# A Two-Helix Binder on an Acetyltransferase Domain

The residue to notice first is a tryptophan. It sits on a strand of the target, a broad aromatic surface with a tyrosine beside it in sequence and acidic residues nearby. The target is an N-acetyltransferase domain-containing protein from an unclassified Chloroflexota bacterium; proteins of this family move an acetyl group from acetyl-CoA onto another molecule. The structures below are computed, and so is every verdict on binding, so any of them may be mistaken.

Target sequence: MPPNIRPITRKDKPAIMHILHNTPEFTSPEVTIAEELIDCYLDDPVGSGYYILIAEVGLKVAGYICWGPTPLTEGTWDIYWMAVSREEQSKGTGKALLAAAEEKIKKSQGRLILIETSAKPEYEKTRQFHFSRGYSLISRIPDFYAPGDDMLTLQKRLTP

Starting binder, 63 residues: MSHMLYQLLRHHAAAMARLRAMMRYFRENPGGGMSPEERRYLERLLRRYWRLYQRIARYLEEN

Predicted complex (target, then binder):
């Protein structure tokens, strides 16, 4: 079944937390931070300053995406976070989440979308996913996170 | 995951800076037109941004 993309509600939170807890690349402290970010949004969506959509497949929550405007810019936006349940990976759910967030950004007069990621080998699947979605590598800062761990900035330019 | 937290750290830092400047202005200019309800809301929002900023910053410092 195709994913249904909609705003997160409080009823969705337990399912999203389950997905995060079962995503191996996230540490427990990172999952705690993600929960606090979700709570901040649910308590006051406007005040949080970022947005969250969820993907639903057959009435089951399958993933989410979080994004927001880049501070002190005109029309630049960041994708902060995306997670898809293991059962729904490689079935187009991530593509649908990303496309929906991009459409929201475009409707908000967004010009540029940025994704920061690592050059390390364990992030290759993430990089290739975004390249396939029209993102390009525009900068690399060697050793930014640590020796041997470069920061990559991927960019997609939106046309009005 | 931790790589994306730098973007969120910057988000919360910028939000806090804006709110602190607004609240400093109203402390120095009490007839500025902000209602007590609006002031209390901004105070709550500032505390929430501060908590998230501190949690993210502590994690990044330790990792």
């Amino acid at each position: 079944m195709p994913p249904n993309i909609r705003p997160i509600t409080r009823k969705d939170k337990p399912a999203i937390m389950h997905i995060l807890h079962n995503t191996p690349e996230f540490t427990s402290p990172e999952v705690t931070i993600a929960e606090e970010l979700i709570d901040c949004y649910l308590d006051d969506p406007v005040g949080s300053g970022y947005y969250i959509l969820i993907a639903e497949v057959g009435l089951k929550v399958a993933g989410y995406i979080c994004w927001g405007p880049t501070p002190l810019t005109e029309g630049t936006w960041d994708i902060y976070w995306m997670a898809v349940s293991r059962e729904e990976q490689s079935k187009g759910t991530g593509k649908a989440l990303l496309a929906a967030a991009e459409e929201k950004i475009k409707k908000s007069q967004g010009r540029l979308i940025l994704i920061e990621t690592s050059a390390k080998p364990e992030y290759e699947k993430t990089r290739q996913f975004h390249f396939s979605r029209g993102y390009s590598l525009i900068s690399r800062i060697p050793d930014f996170y640590a020796p041997g761990d470069d920061m990559l900035t991927l960019q997609k330019r939106l046309t009005p | 995951m931790s790589h994306m937290l730098y973007q969120l750290l910057r988000h919360h830092a910028a939000a806090m800076a804006r709110l602190r400047a607004m609240m400093r202005y109203f402390r120095e200019n009490p007839g500025g037109g902000m209602s007590p309800e609006e002031r209390r809301y901004l105070e709550r929002l500032l505390r929430r941004y501060w908590r998230l900023y501190q949690r993210i910053a502590r994690y990044l410092e330790e990792n």

The tryptophan is W81, and its neighbour is Y80. Around them, the target offers three kinds of surface. One is nonpolar: I33 and L37 on a helix, P71 in a loop. One is acidic: E30 and E36 on helices, D44 in a loop, D78 and E116 on strands. The third is a loop edge with two more aromatics, F144 and Y145.

The binder meets this surface with two helices. Helix 1 runs over the strands, with L8 on W81, Q7 at D78 and R10 paired with E116. Helix 2 lies along the target's helices, with Y41 at D44 and R55 at E36. Each variant below is compared with the parent sequence, meaning the best design so far. Try to guess each result from the substitution before reading on.

## Helix 2 beside E36, D44 and G47

The first variant combines Y41Q and R55H. Affinity class for the pair: compromised, and heavily so, in the prediction. In the parent sequence, Y41 hydrogen-bonds to the target's D44 and rests against it, while R55 forms a salt bridge with the target's E36 and also covers I33. With both substitutions the model settles on no reliable placement, so the new contacts cannot be read. Glutamine lacks tyrosine's ring and histidine is a weaker partner for an acid than arginine; either loss could matter, and this pair cannot separate them. The parent sequence stays.

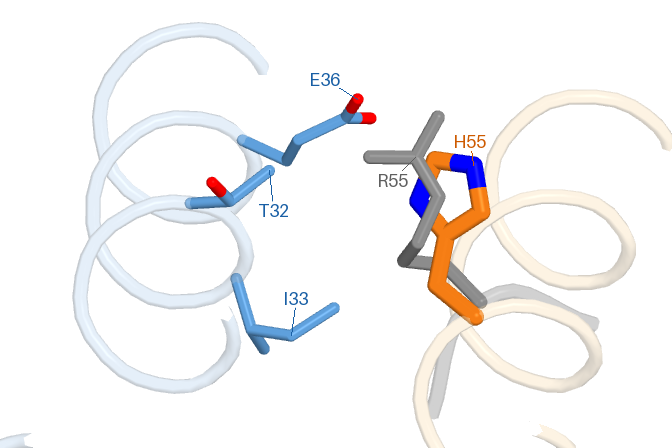
R55H on the binder, with the old side chain in gray, the new one in orange and the target's T32, I33 and E36 in blue. Each close-up shows one of several predicted models, with close polar atoms joined by dashes; only those that persist from model to model count as bonds in the text.

Next comes Y49F, also on helix 2. A quick pass on it: seemingly binding-neutral, as predicted. The side chain of Y49 hydrogen-bonds to the backbone of the target's G47. F49 has no hydroxyl, loses that bond and leans on S48 instead; elsewhere, the binder's R51 loses its salt bridge with E36. Phenylalanine keeps the aromatic ring, which may be most of what this position needs. The parent sequence is unchanged.

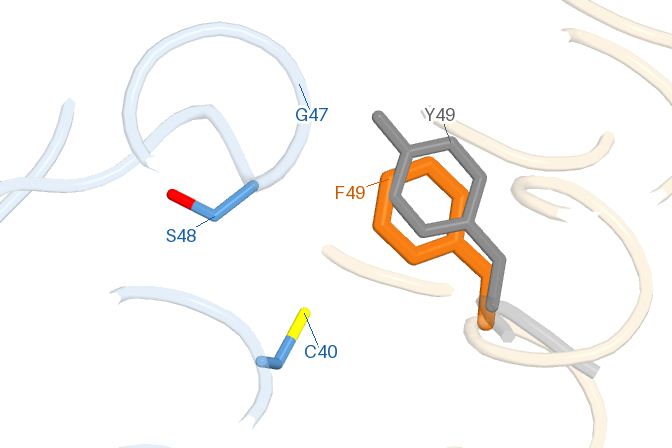
Y49F on the binder, shown with the target's C40, G47 and S48.

## The start of helix 1 and the end of helix 2

Two substitutions now fall near the start of helix 1: H3E and Y6M. After them, the binder is expected to show a large loss in affinity relative to the parent sequence. H3 touches the target's S118, Y123 and Y145, and Y6 also lies on Y145. No dependable pose emerges for the new pair. Both substitutions remove an aromatic ring from a patch lined with tyrosines, a plausible reason for the loss, though the blame cannot be divided between them. Neither is kept.

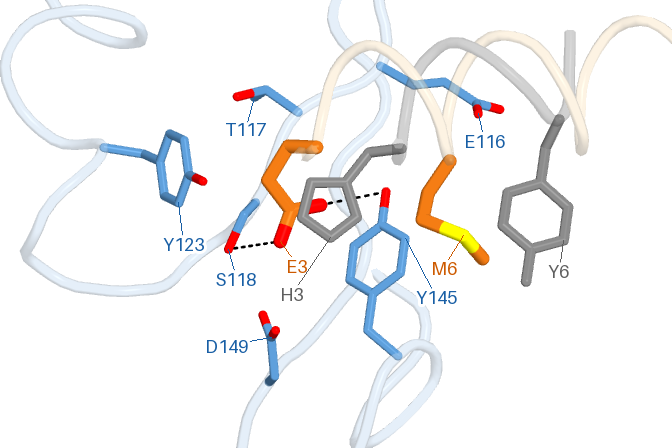
H3E and Y6M on the binder, with the target's E116, T117, S118, Y123, Y145 and D149.

The next variant works at both ends of the binder, with S2R on helix 1 and Y59V on helix 2. Together, S2R and Y59V strengthen binding to the target, according to the prediction. S2 had offered only a backbone hydrogen bond to E30; R2 instead lays its side chain on Y145. Y59 had hydrogen-bonded to T27 and E30 while covering P29, E30 and I33; V59 keeps just P29 and I33. Nearby, the binder's M1 gains Y123 and L5 gains W81. A small nonpolar valine plausibly suits P29 and I33, but the two changes came together and neither can claim the gain. Both are carried forward in the new parent sequence.

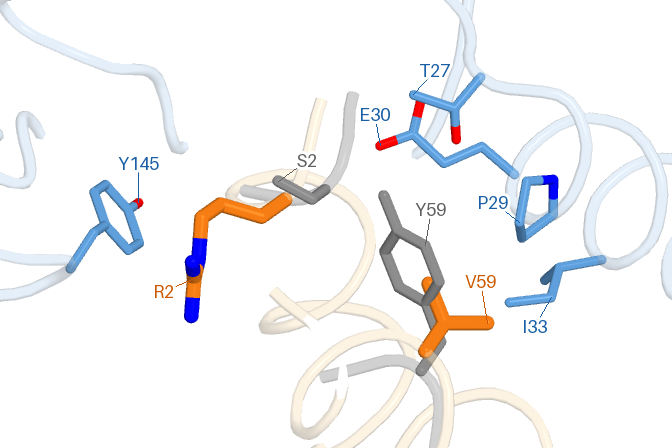
Y59V and S2R on the binder, with the target's T27, P29, E30, I33 and Y145.

## Helix 1 across the strands

L5V trims a side chain in the middle of the nonpolar surface. Judged against the parent sequence, it is predicted to confer much diminished binding to the target. L5 sits between the target's I33 and W81, and with valine the model finds no trustworthy arrangement. Valine is nonpolar too, but it branches right beside the backbone, so the shape of the side chain is the likelier problem. L5 stays.

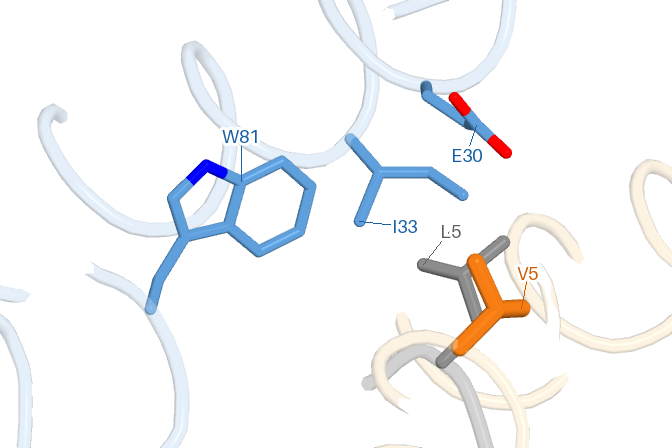
L5V on the binder, with the target's E30, I33 and W81.

One position along, the binder is changed by Q7E. What follows for binding is impairment, in the prediction, of plain rather than drastic size. Q7 hydrogen-bonds to D78 and packs against D78, Y80 and E116. E7 keeps Y80 but puts a negative charge close to two acids, D78 and E116. Repulsion between like charges is the natural inference. The binder's R55 also loses its packing on E36. The parent sequence keeps Q7.

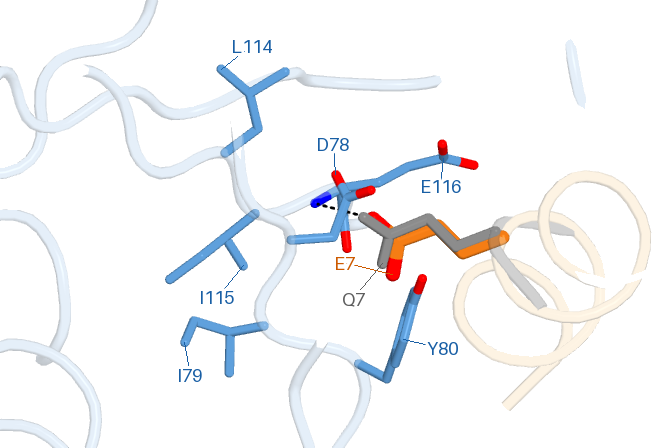
Q7E on the binder, with the target's D78, I79, Y80, L114, I115 and E116.

Position 5 returns with L5I. Predicted affinity class for L5I: compromised, by a wide margin. Again the parent's L5 contacts I33 and W81, and again the new residue has no pose worth reading. Isoleucine has the same atoms as leucine in a different arrangement, branching next to the backbone as valine does. That points once more to shape, not to a lack of nonpolar character. L5 is retained.

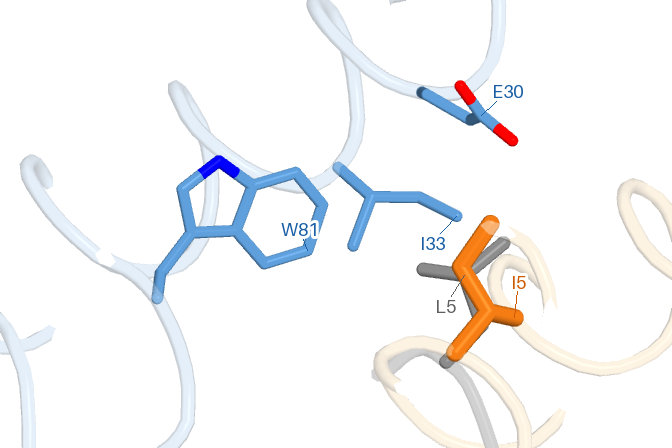
L5I on the binder, with the target's E30, I33 and W81.

H11L replaces a polar ring with a nonpolar chain. On a quick pass, it seems to hurt binding badly, by prediction. In the current parent sequence, H11 lies against the target's G49 and Y80 and hydrogen-bonds to Y80. The modelled leucine has no settled position. Whatever its placement, a leucine side chain cannot form a hydrogen bond, and that loss may be part of the cause. H11 remains.

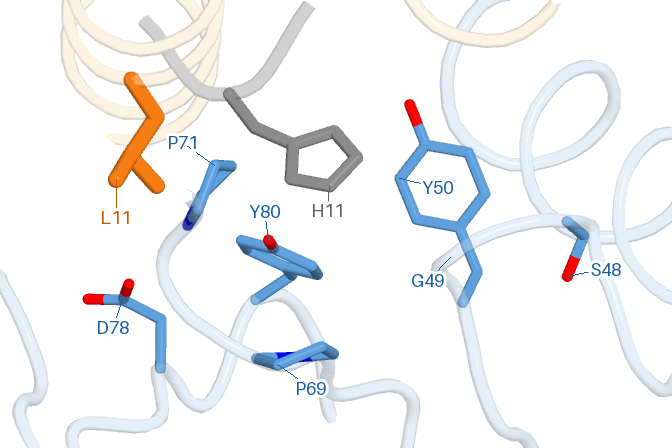
H11L on the binder, with the target's S48, G49, Y50, P69, P71, D78 and Y80.

R10A removes a charge. After it, the binder is expected to show a plain loss in affinity relative to the parent sequence. R10 forms a salt bridge with the target's E116; A10 has only a faint contact with P71. H11 picks up Y50, but this does not appear to compensate. The likely reason is that E116 loses its positively charged partner. R10 is kept.

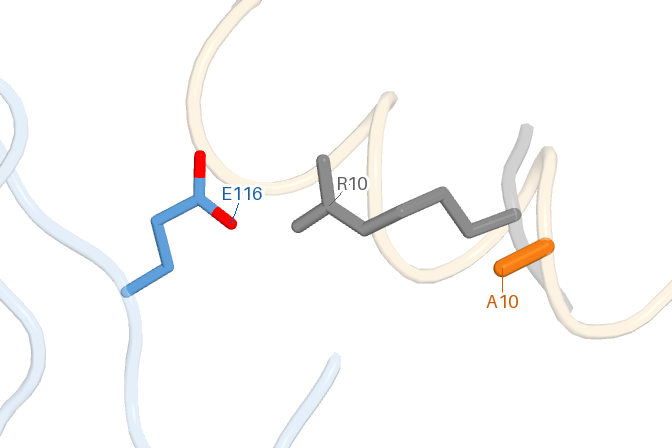
R10A on the binder, with the target's E116.

Q7L and L8V come as a pair. Q7L with L8V leaves binding to the target unchanged, as far as the prediction can tell. L7 still packs on D78 and Y80 but gives up the hydrogen bond to D78 and the contact with E116. V8 keeps L37 and Y80 and lets go of W81. Meanwhile the binder's H11 leaves G49, reaches P71 and hydrogen-bonds to D78, while L52 loses C40. The new bond from H11 may offset the one lost at position 7, though the pair does not reveal what each substitution does alone. The parent sequence stands.

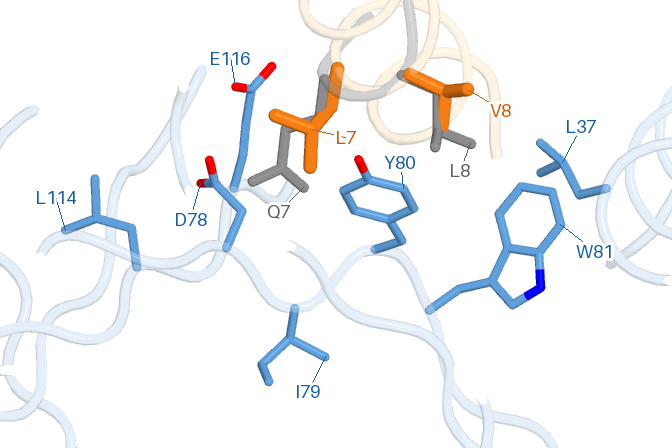
Q7L and L8V on the binder, with the target's L37, D78, I79, Y80, W81, L114 and E116.

L8S puts a small polar residue at the same place. Judged against the parent sequence, it is predicted to confer no change in binding to the target. L8 covers the target's L37, Y80 and W81; S8 exchanges all that packing for a hydrogen bond to W81. Elsewhere, H11 gains Y50, and R48 moves its salt bridge from D44 to D43. The new hydrogen bond may repay some of the lost packing, but the contacts do not fully account for so even a result. L8 stays in the parent sequence.

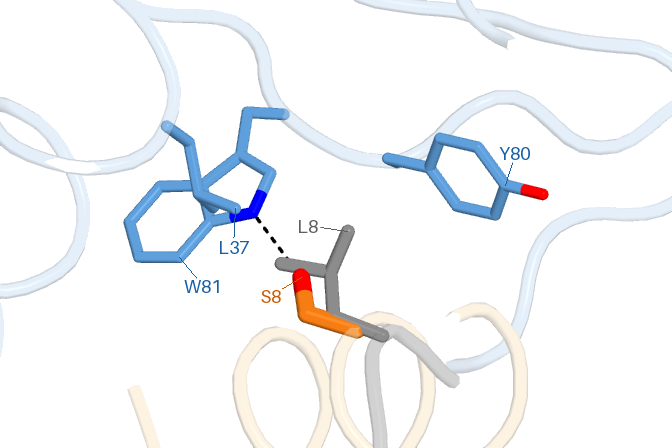
L8S on the binder, with the target's L37, Y80 and W81.

## From the Y145 edge to the D44 corner

At the loop edge, the binder is changed by Y6R. What follows for binding is severe impairment, in the prediction. Y6 packs on the target's Y145; R6 lies on both F144 and Y145, and M1 gains E30. On contacts alone this looks like no loss at all, so the list does not explain the result. Losing an aromatic ring beside Y145 is one possible reason. Y6 is kept.

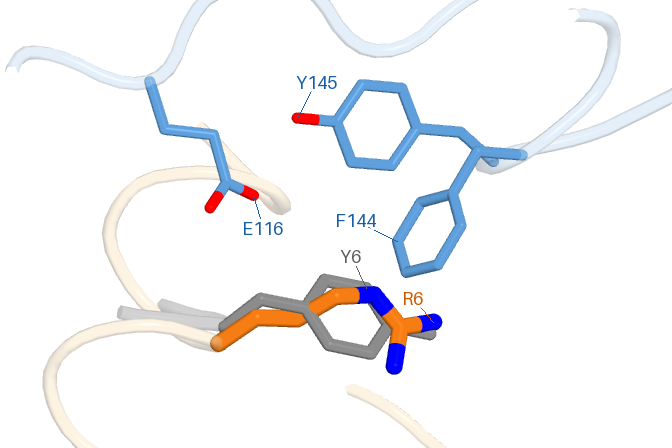
Y6R on the binder, with the target's E116, F144 and Y145.

Back on helix 2, Y41H tests position 41 by itself. Predicted affinity class for Y41H: strongly compromised. The parent's Y41 hydrogen-bonds to D44 and packs on it, while the histidine model offers no reliable contacts. Histidine is aromatic and can also hydrogen-bond, but it is smaller, so tyrosine's size may be what is missed. Y41 stays.

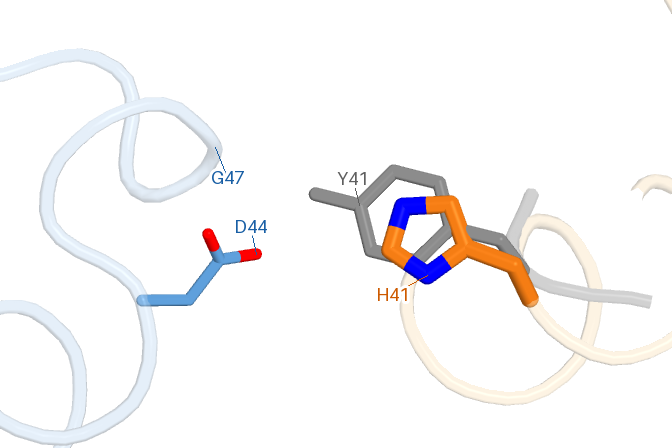
Y41H on the binder, with the target's D44 and G47.

M4R and R10K together rearrange the positive charges on helix 1. On a quick pass, the pair seems binding-neutral in the prediction. M4 packs on the target's F26, Y80 and W81; R4 keeps F26 and W81, drops Y80 and forms a salt bridge with E30. K10 holds the salt bridge with E116 that R10 had. At the binder's first residue, M1 moves its backbone hydrogen bond from E30 to Y123 and its packing from F26 and Y123 to T27 and E30. A preserved charge at position 10 and a new one near E30 plausibly balance what is lost. The parent sequence is unchanged.

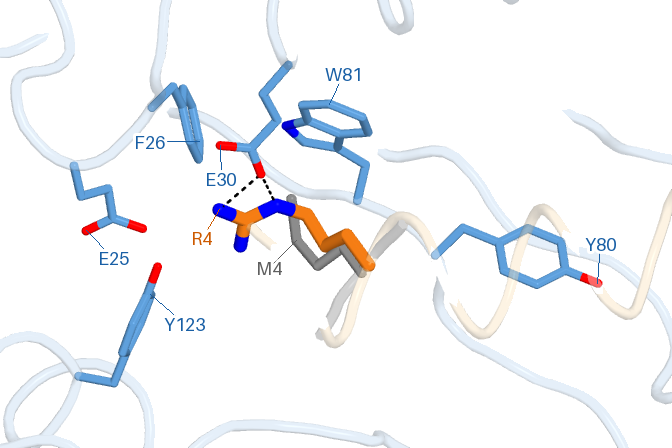
M4R on the binder, with the target's E25, F26, E30, Y80, W81 and Y123.

Y41D puts an acid at position 41. After it, the binder is expected to show a large loss in affinity relative to the parent sequence. The hydrogen bond and packing of Y41 on D44 give way to a model with no firm placement. Aspartate is far smaller than tyrosine, and it also brings a negative charge towards an acid of the target. Y41 is retained.

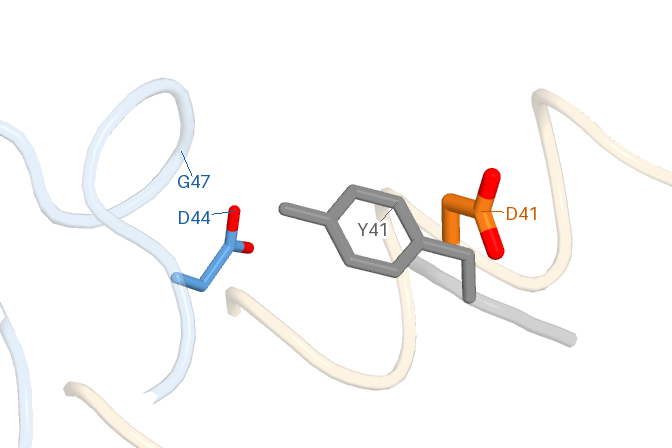
Y41D on the binder, with the target's D44 and G47.

## W81, E36 and P71

M4I exchanges one nonpolar side chain for another. By prediction, M4I strengthens binding to the target. M4 touches F26, Y80 and W81, whereas I4 keeps only W81. Around it, L5 gains E30, and H11 gains P71 while losing G49. Fewer contacts at the substituted position would not suggest a gain, so the contacts leave this result largely unexplained. I4 joins R2 and V59 in the new parent sequence.

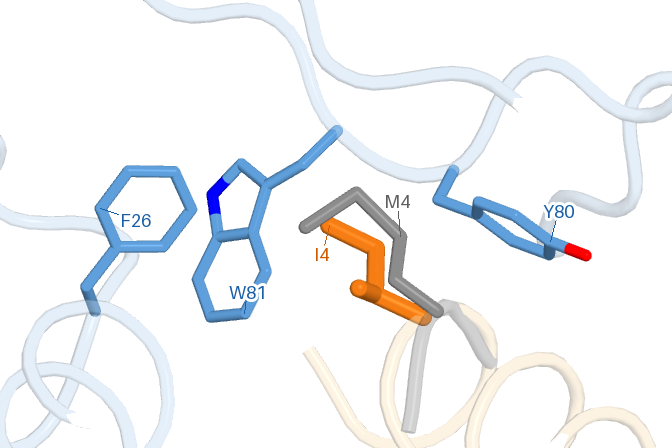
M4I on the binder, with the target's F26, Y80 and W81.

R51N takes a charge off helix 2. Judged against the parent sequence, it is predicted to confer no change in binding to the target. R51 forms a salt bridge with E36, and N51 finds no lasting partner on the target. The binder's R55 can also pair with E36, which may make the bridge from R51 dispensable. R51 stays.

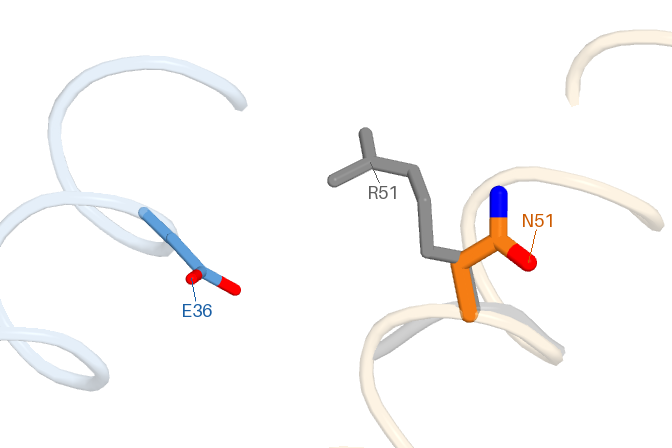
R51N on the binder, with the target's E36.

Further along helix 1, the binder is changed by A14L. What follows for binding is enhancement, in the prediction. Both the old alanine and the new leucine pack on the target's P71, and H11 regains G49. Leucine is larger and can bury more nonpolar surface against the proline, a reasonable explanation for the gain. L14 is carried forward.

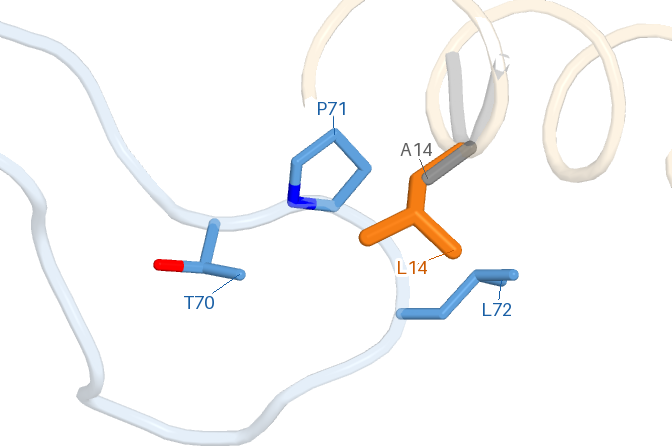
A14L on the binder, with the target's T70, P71 and L72.

## The complete interface

The best design is therefore the one carrying S2R, M4I, A14L and Y59V, and it is predicted to bind far better than the starting binder.

Final sequence: MRHILYQLLRHHALAMARLRAMMRYFRENPGGGMSPEERRYLERLLRRYWRLYQRIARVLEEN

In its model, R2 packs on Y145 and also hydrogen-bonds to that residue's backbone. L5 lies on E30, I33 and W81, and L8 covers L37, Y80 and W81. R10 pairs with E116, Y41 holds D44, and R55 pairs with E36.

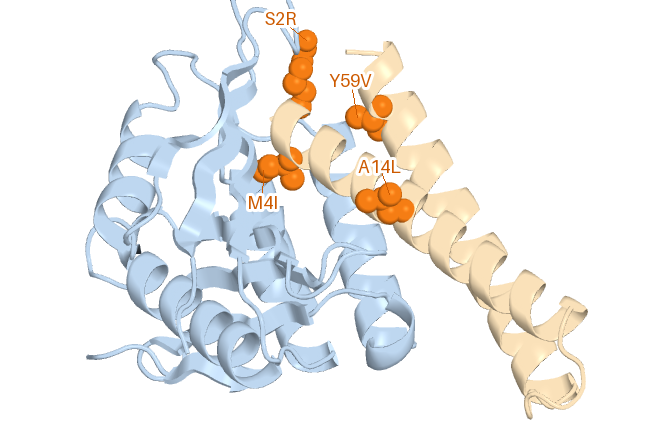
The whole final complex, with the target in pale blue, the binder in pale orange and the side chains that differ from the start as orange spheres.

## What this target wants from a binder

The predictions favor a nonpolar centre with well-chosen polar partners around it. The most exacting nonpolar position is 5, next to I33 and W81: leucine is preferred, and both valine and isoleucine are predicted to cost a great deal. Position 4 favors isoleucine, although arginine appears tolerable when paired with R10K. Position 8 is more forgiving, since serine alone, or valine alongside Q7L, is predicted to change little. Leucine at 14 suits P71. Valine at 59 fits P29 and I33, but its benefit was seen only together with arginine at 2.

The acidic residues call for care with charge. Position 10 wants a positive side chain for E116: alanine is predicted to weaken binding, while lysine looks acceptable in its pair. Position 7, close to D78 and E116, should not be negative; glutamine serves well, and leucine seems tolerable beside L8V. Arginine at 55 matches E36, though R55H was tried only with Y41Q, so its own importance is unsettled. Arginine at 51 appears optional.

Among the aromatic positions, 41 favors tyrosine beside D44, with histidine and aspartate each predicted to be very costly. Position 6 favors tyrosine near Y145; arginine there is predicted to be very harmful despite its contacts. Histidine at 11 should not become leucine. Histidine at 3 is best left alone, but the evidence comes only from a pair. At 49, the ring seems to be enough without the hydroxyl.

What to avoid, then, is negative charge near D78, E116 or D44, a reshaped side chain at position 5, and the loss of tyrosine at 6 or 41. A longer contact list is not a dependable guide either: Y6R gains a contact and is predicted to fail badly, while M4I loses two and is predicted to help.